# Side-chain chemistry of a nanobody interface with a DUF3850 domain

A binder that sits on exposed β-strands and their neighboring loops meets a mixed surface. It has to cover nonpolar side chains while giving nearby polar groups partners to replace the water they lose. A DUF3850 domain-containing protein posed this problem for the nanobody (VHH) described here.

Target sequence: MSNTVHKKILPEYFDLVKKGIKKFELRKDEDDIQVNDFLVLDEWNGKEYTGRYVAEQVVYVLRNASQYGLMEGYCIIGFY

Starting nanobody: EVQLVESGGGLVQTGGSLRLSCTASGSISIFDYMGWYRQVPGTQYELVAGILDDGRKRYEDSVKGRFTISRDNAKNTLYLQMNSLKPEDTGMYYCAGINFRRNSESWGQGTQVTVSS

Folding the sequences together gives this model.
Amino acid sequence: MSNTVHKKILPEYFDLVKKGIKKFELRKDEDDIQVNDFLVLDEWNGKEYTGRYVAEQVVYVLRNASQYGLMEGYCIIGFY
Amino acid sequence: EVQLVESGGGLVQTGGSLRLSCTASGSISIFDYMGWYRQVPGTQYELVAGILDDGRKRYEDSVKGRFTISRDNAKNTLYLQMNSLKPEDTGMYYCAGINFRRNSESWGQGTQVTVSS
């Protein structure tokens, strides 16, 4: 069963994801997100949610990669 | 509530083809995502193919190049064209639809696909 994880995203990055340019998110690994889960990015302008969102299905999660400069406790979430 | 009903399953020989249909009781445009899942009893559900409302498709590696997902909003129907079927494709196939804003899922009751050697 796939889980759905919601995260705030600033408008600049929201636009890049919606255009298909930005295909990843760097986040604290607090949700145990897995391949085939859904990442829903809710646009938040710094004060309030705008009402726009974009949904992505997770295809890859990079974890435990401090040897490559990824801070411990963080992950990179890839989506197509 | 939108209900989903699968059809098109059956018994087919290795190398054969089937086309699964998933017909909705209402508009499928309410779904941000629709997908086909399969299960062999006693195992977890496996994503076979998915389609987002913007048309992006994803396939499980073992079915890539053999299966094609599509949706027809005018007919409120999701399809799975399955070609070059293998015995390992045998299972119960389920259609699902998700609306992320409403946090809702709809699932069909499933259709059996059996691929004989």

All structures were computational predictions, and every outcome was calculated from the modelled interface rather than measured. Residues are numbered sequentially along each chain, with no antibody numbering scheme. A script chose the mutations, and each candidate was built on and compared with the parent, the best design up to that point. Mutations always refer to the nanobody, and target residues are identified as such.

## Y33H

With Y33H in CDR1, predicted binding was weaker, and the parent stayed. The tyrosine had rested against target F38, whereas the histidine candidate could not be placed reliably on the target. A smaller, more polar ring was probably a poorer partner for that phenylalanine.

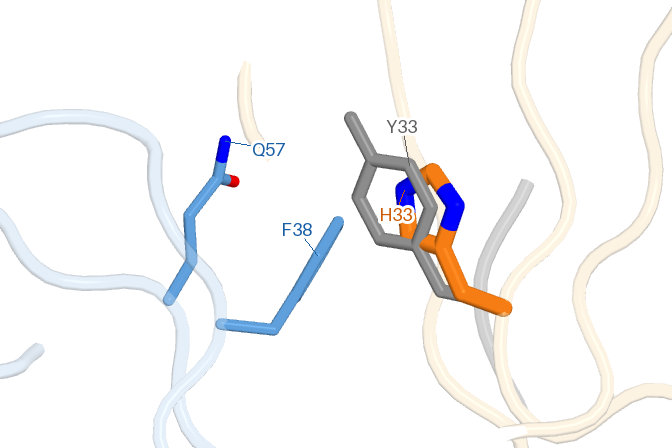
Y33H beside target F38 and Q57, with the old side chain in gray, the new one in orange and target residues in blue. The close-ups each come from a single predicted structure, whose polar contacts are dashed; some don't hold up in repeat predictions, and the text doesn't count them.

## R101K

R101K in CDR3 left predicted binding essentially unchanged and was not kept. Arginine had lain against target Y53 and hydrogen-bonded to the backbone of target G51. Lysine preserved only the tyrosine contact, which suggested that the hydrogen bond contributed little.

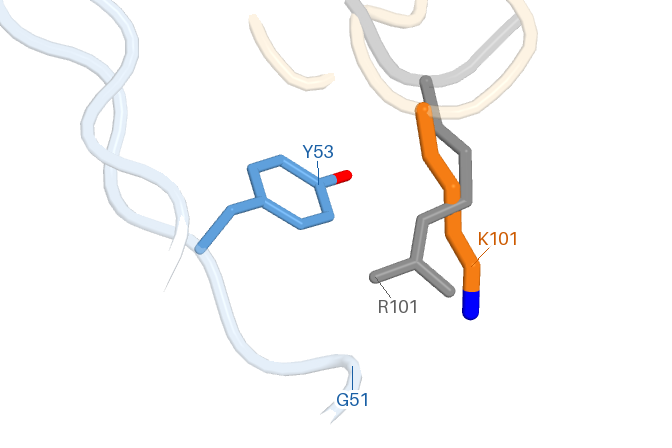
R101K with target G51 and Y53.

## F100D

The F100D candidate, altered in CDR3, was predicted to bind more weakly and was set aside. The phenylalanine had nestled among target T4, F38, V40 and A55, and with aspartate the model found no dependable binding arrangement. A short, charged side chain would cover little of this largely nonpolar patch and be costly to strip of water.

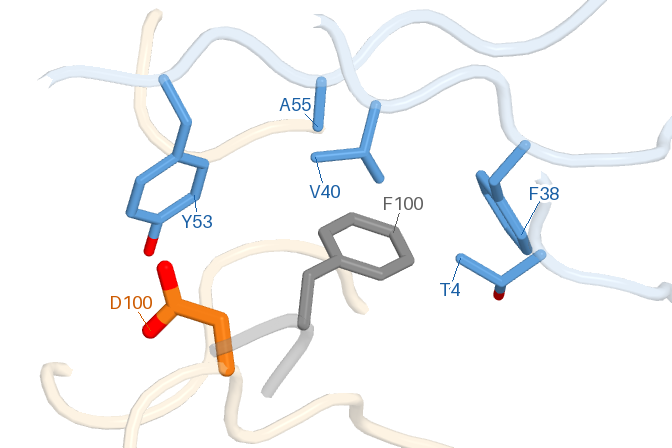
F100D laid onto the parent's pose, with target T4, F38, V40, Y53 and A55.

## L52F

L52F in CDR2 made predicted binding stronger and was carried forward. Leucine had only grazed target A55, while phenylalanine reached target F38, A55, E56 and Q57. The larger ring apparently filled space that leucine had left open. Elsewhere, nanobody Y33 gained a hydrogen bond to target Q57 and nanobody Y45 met target M1, although nanobody R56 lost its bond to the backbone of target Y80.

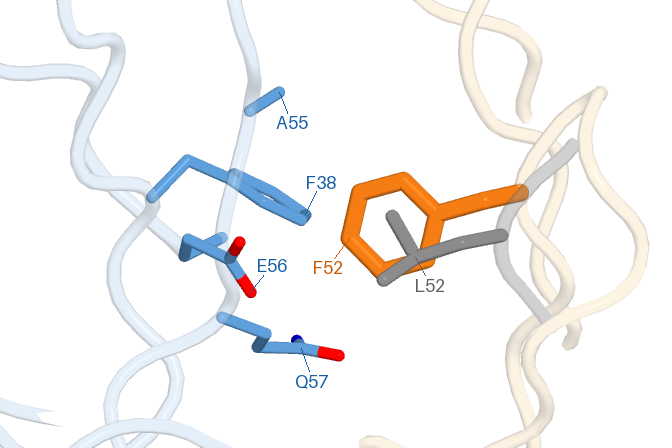
L52F with target F38, A55, E56 and Q57.

## F52R/R101Q

After F52R/R101Q, in CDR2 and CDR3, predicted binding was much weaker, so the parent remained. No trustworthy complex emerged to compare with the ring's contacts around target F38 or the original arginine's at target G51 and Y53. Putting a charge at position 52 against nonpolar surface was a plausible cause, but the two mutations were not separated.

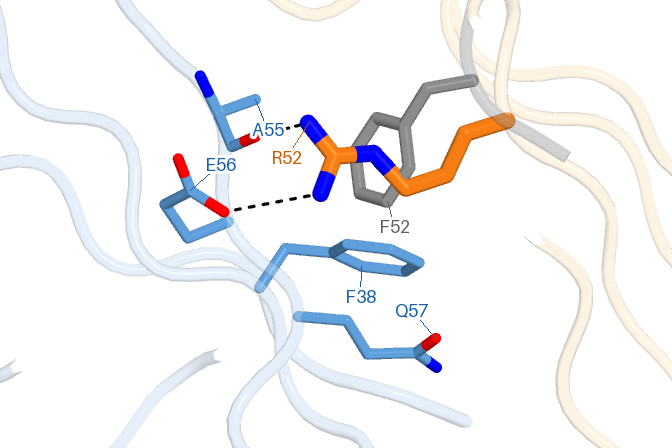
F52R with target F38, A55, E56 and Q57.

## F100K/N103T

The CDR3 pair F100K/N103T was predicted to bind far more weakly and was dropped. Its placement on the target was uncertain. Nanobody N103 had only brushed target H6, whereas F100 had covered the patch around target F38 and V40. Trading that ring for a charge was therefore the likelier problem, consistent with F100D.

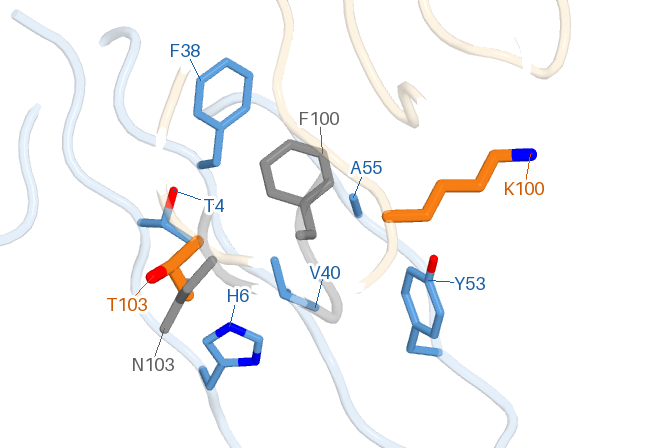
F100K/N103T laid onto the parent's pose, with target T4, H6, F38, V40, Y53 and A55.

## D32E/E105K

D32E/E105K, in CDR1 and CDR3, was predicted to bind more tightly and became the parent. Glutamate at position 32 kept aspartate's hydrogen bond and packing with target Y53. At position 105, a glutamate that had scarcely reached target S2 gave way to a lysine that hydrogen-bonded to its backbone. Lysine can donate a hydrogen bond to a backbone carbonyl, which a charged glutamate cannot. Framework Y37 of the nanobody also settled against target M1 and S2. The new contacts pointed toward the target's N-terminus, though this candidate alone could not apportion the gain.

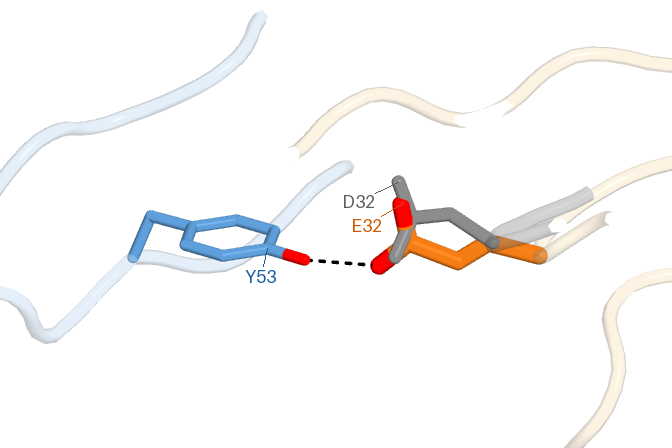
D32E with target Y53.

## R58L

R58L in CDR2 weakened predicted binding greatly and was not retained. Arginine had hydrogen-bonded to target N36 while lying along target Q57 and V59. Leucine touched target Q57 and Y80 but had no polar group to offer. Nanobody Y33 also lost its packing with target Q57, and nanobody Y37 lost contacts with target M1 and S2. Arginine's reach and polar tip may have helped seat the whole interface.

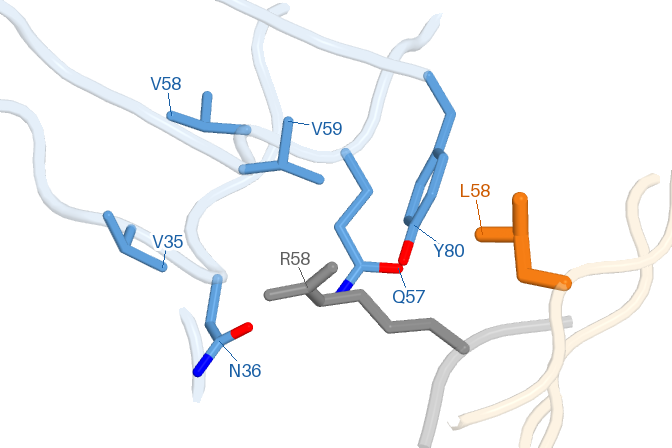
R58L with target V35, N36, Q57, V58, V59 and Y80.

## K57I/I98Y

For K57I/I98Y, in CDR2 and CDR3, predicted binding was stronger, and both mutations passed into the parent. Neither residue at position 57 held a lasting contact with the target. At position 98, isoleucine had touched target F38, and tyrosine kept that contact while adding packing and a backbone hydrogen bond at target S2. A ring tipped with a hydroxyl seemed well suited to spanning these nonpolar and polar neighbors, although an indirect contribution from K57I could not be excluded.

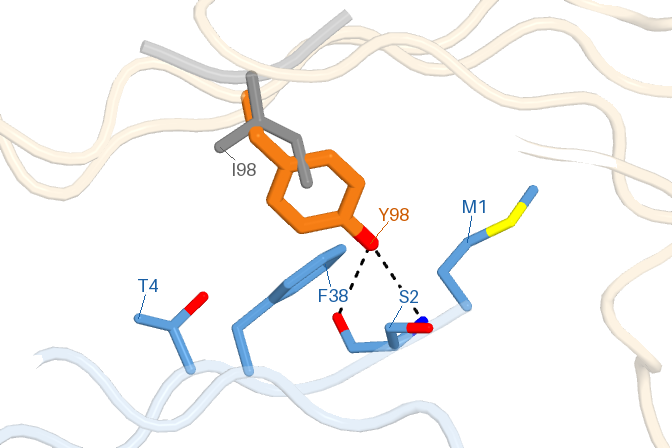
I98Y with target M1, S2, T4 and F38.

## F100P/R101N

F100P/R101N in CDR3 led to much weaker predicted binding, and the parent was retained. The model could not settle on a complex, leaving no reliable counterpart to the ring's contacts around target V40 or the arginine's with target Y53. Proline removes the aromatic surface and restricts the backbone, either of which might have disturbed the loop, but the asparagine could also have contributed.

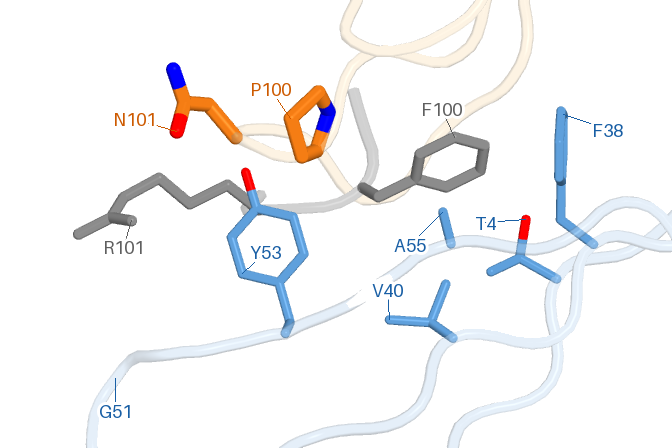
F100P/R101N with target T4, F38, V40, G51, Y53 and A55.

## Y98R

With Y98R in CDR3, the nanobody was predicted to bind more weakly, so tyrosine stayed. Arginine retained the backbone hydrogen bond to target S2 and the contact with target F38, and it added a hydrogen bond to target T4. However, it no longer packed against target S2. Neither did nanobody Y37, and nanobody Y94 lost target M1. The extra hydrogen bond apparently could not repay looser packing around the N-terminus.

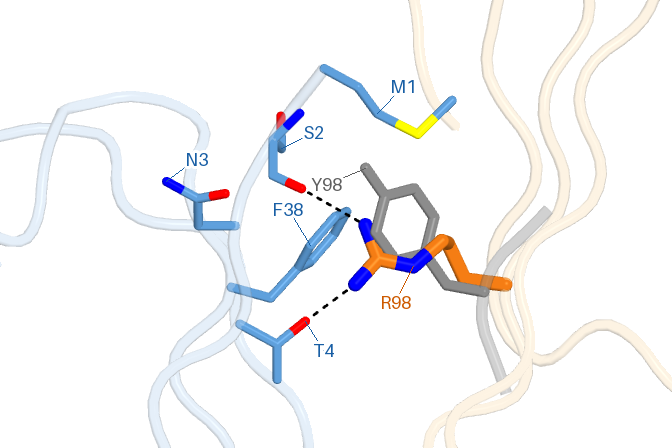
Y98R with target M1, S2, N3, T4 and F38.

## F100L/R101T

Predicted binding for the CDR3 candidate F100L/R101T was far weaker, and it went no further. Leucine still touched target T4 and F38, and its backbone hydrogen-bonded to target H6, but it missed target V40 and A55. Threonine preserved the contact with target Y53. Elsewhere, nanobody Y37 and R58 lost packing with target S2 and Q57, respectively. Incomplete coverage by leucine was a likely factor, though it was not tested alone.

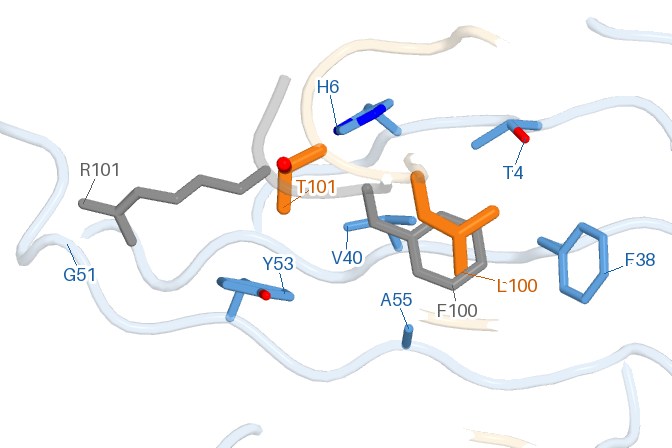
F100L/R101T with target T4, H6, F38, V40, G51, Y53 and A55.

## F100I/N103L

F100I/N103L, also in CDR3, was predicted to bind much more weakly and was discarded. Isoleucine reached target T4, F38 and A55 but not V40. Leucine at position 103 exchanged asparagine's hydrogen bond to target H6 for contact with target T4. Nanobody Y37 and R58 lost the same packing as in the previous candidate, although R58 gained a bond to the backbone of target V58. Both aliphatic replacements for F100 thus fell short of target V40, suggesting that shape mattered as well as hydrophobicity.

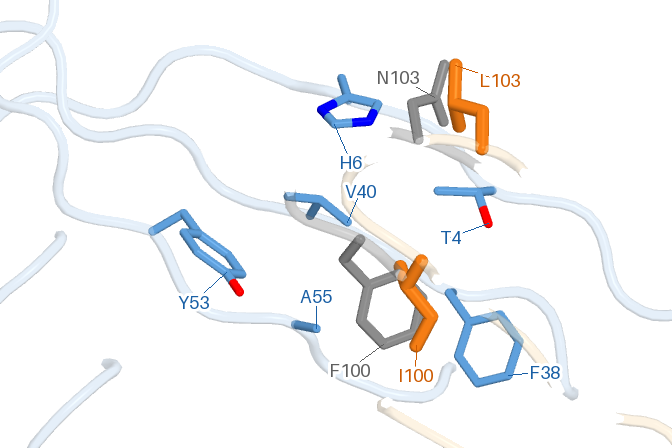
F100I/N103L with target T4, H6, F38, V40, Y53 and A55.

## F52Y/Y98H

Combining F52Y in CDR2 with Y98H in CDR3 sharply weakened predicted binding, and neither was kept. Tyrosine at position 52 hydrogen-bonded to the backbone of target Q57 but gave up phenylalanine's packing with target F38, A55 and Q57. Histidine at position 98 kept target F38 and lost target S2. Nanobody R56 and R58 rearranged their hydrogen bonds, gaining some, while nanobody Y37 lost its packing with target M1 and S2. Both mutations sacrificed packing, so either could have driven the decline.

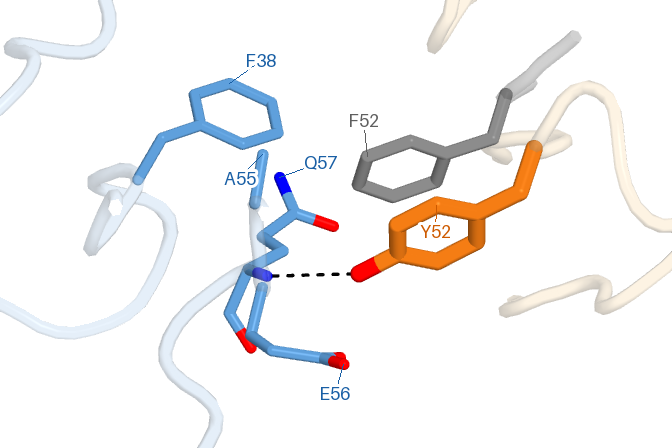
F52Y with target F38, A55, E56 and Q57.

## Y33W

Y33W in CDR1 made no clear difference to predicted binding, and the parent stood. Tryptophan stayed against target F38 but lacked tyrosine's packing and hydrogen bond with target Q57. Small gains and losses nearby included a new contact between nanobody F52 and target E56. Together with Y33H, this suggested that a large aromatic surface mattered more here than the hydroxyl.

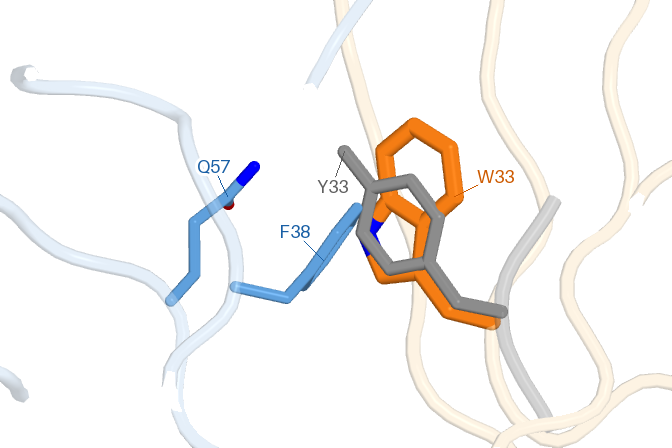
Y33W with target F38 and Q57.

## E32P/F52Y

The E32P/F52Y candidate, changed in CDR1 and CDR2, was predicted to bind far more weakly and was not adopted. Proline lost glutamate's hydrogen bond to target Y53 and only skimmed that ring. Tyrosine at position 52 again traded packing for a bond to the backbone of target Q57, and nanobody F100 shifted from target T4 toward Y53. The repeated behavior suggested that the added hydroxyl displaced the ring at position 52, though F52Y always came with another mutation.

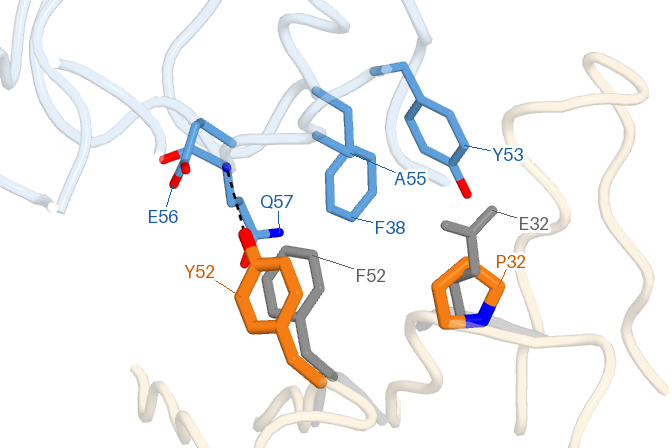
E32P/F52Y with target F38, Y53, A55, E56 and Q57.

## Y98I/R101N

Y98I/R101N in CDR3 gave weaker predicted binding and left the parent in place. Isoleucine touched target F38 but lost both interactions with target S2, and nanobody Y94 lost target M1. Asparagine maintained arginine's contact with target Y53. These changes pointed to position 98, without proving it. Because this candidate kept a defined pose despite R101N, proline also became the likelier source of trouble in F100P/R101N.

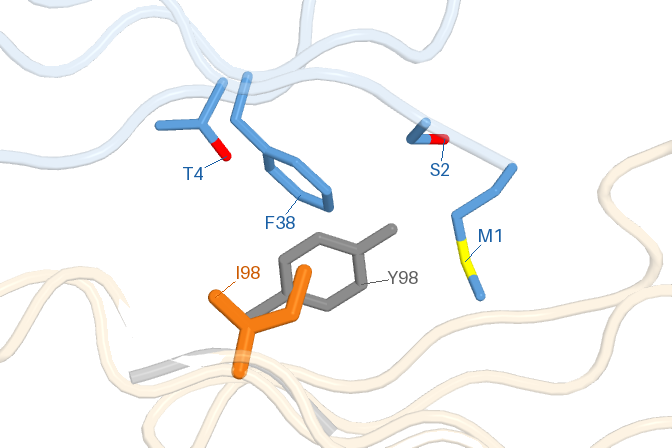
Y98I with target M1, S2, T4 and F38.

## E32D

Under the CDR1 reversion E32D, predicted binding was about the same, and glutamate was retained. Both acids hydrogen-bonded to target Y53 and lay against its ring. Added contacts from nanobody F52 to target E56 and from nanobody R58 to the backbone of target V58 brought no evident benefit. This implied that E105K had supplied most of the earlier D32E/E105K gain, although the parent had changed since then.

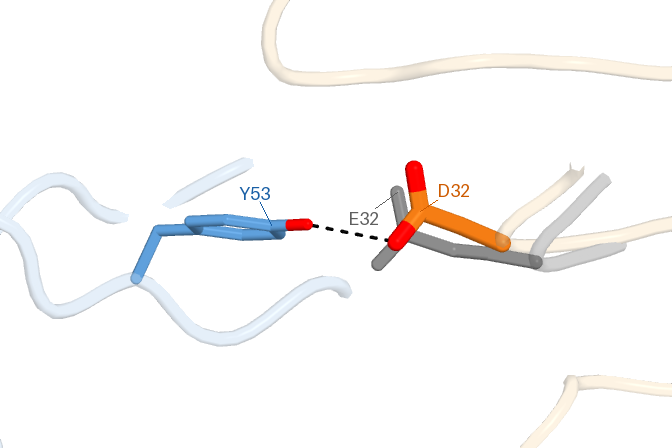
E32D with target Y53.

## The resulting design and what the target favors

The best design carried D32E/L52F/K57I/I98Y/E105K. It was predicted to bind far more tightly than the starting nanobody, and its interface was modelled with confidence.

Final nanobody: EVQLVESGGGLVQTGGSLRLSCTASGSISIFEYMGWYRQVPGTQYELVAGIFDDGRIRYEDSVKGRFTISRDNAKNTLYLQMNSLKPEDTGMYYCAGYNFRRNSKSWGQGTQVTVSS

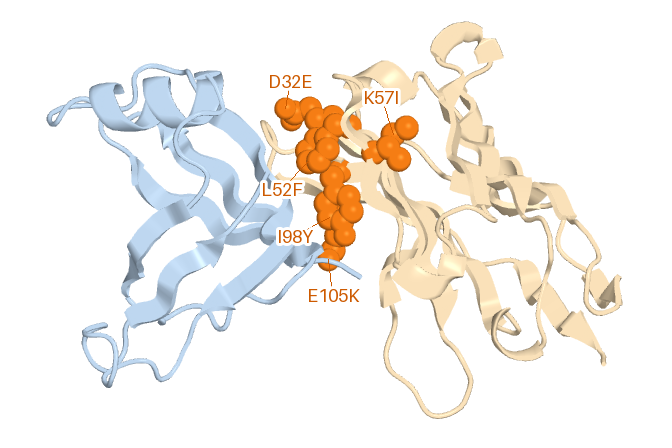
The whole final complex, with the target in pale blue, the nanobody in pale orange and side chains that differ from the start as orange spheres.

The predictions favored aromatic coverage of target F38 and its neighbors, supplied by nanobody Y33, F52, Y98 and F100. Phenylalanine was preferred at position 100, where it reached target V40, and at position 52, where it covered more surface than leucine. Position 33 accepted tyrosine or tryptophan. Tyrosine at position 98 linked this patch to target S2.

Around that center, the models favored well-placed polar groups on the nanobody: arginine at position 58 for target N36, either acid at position 32 for target Y53, and probably lysine at position 105 for the backbone of target S2. Position 101 accepted arginine or lysine. Nanobody R56 formed a salt bridge with target E56, and framework Y37, Y45, Y94 and W107 gathered around target M1, but these positions were never mutated.

The predictions argued against charged, aliphatic or proline replacements for nanobody F100, and against arginine or tyrosine at position 52, although most of that evidence came from paired mutations. They also disfavored histidine at position 33, leucine at position 58 and arginine at position 98. Above all, they favored adding hydrogen bonds only where the existing packing was preserved.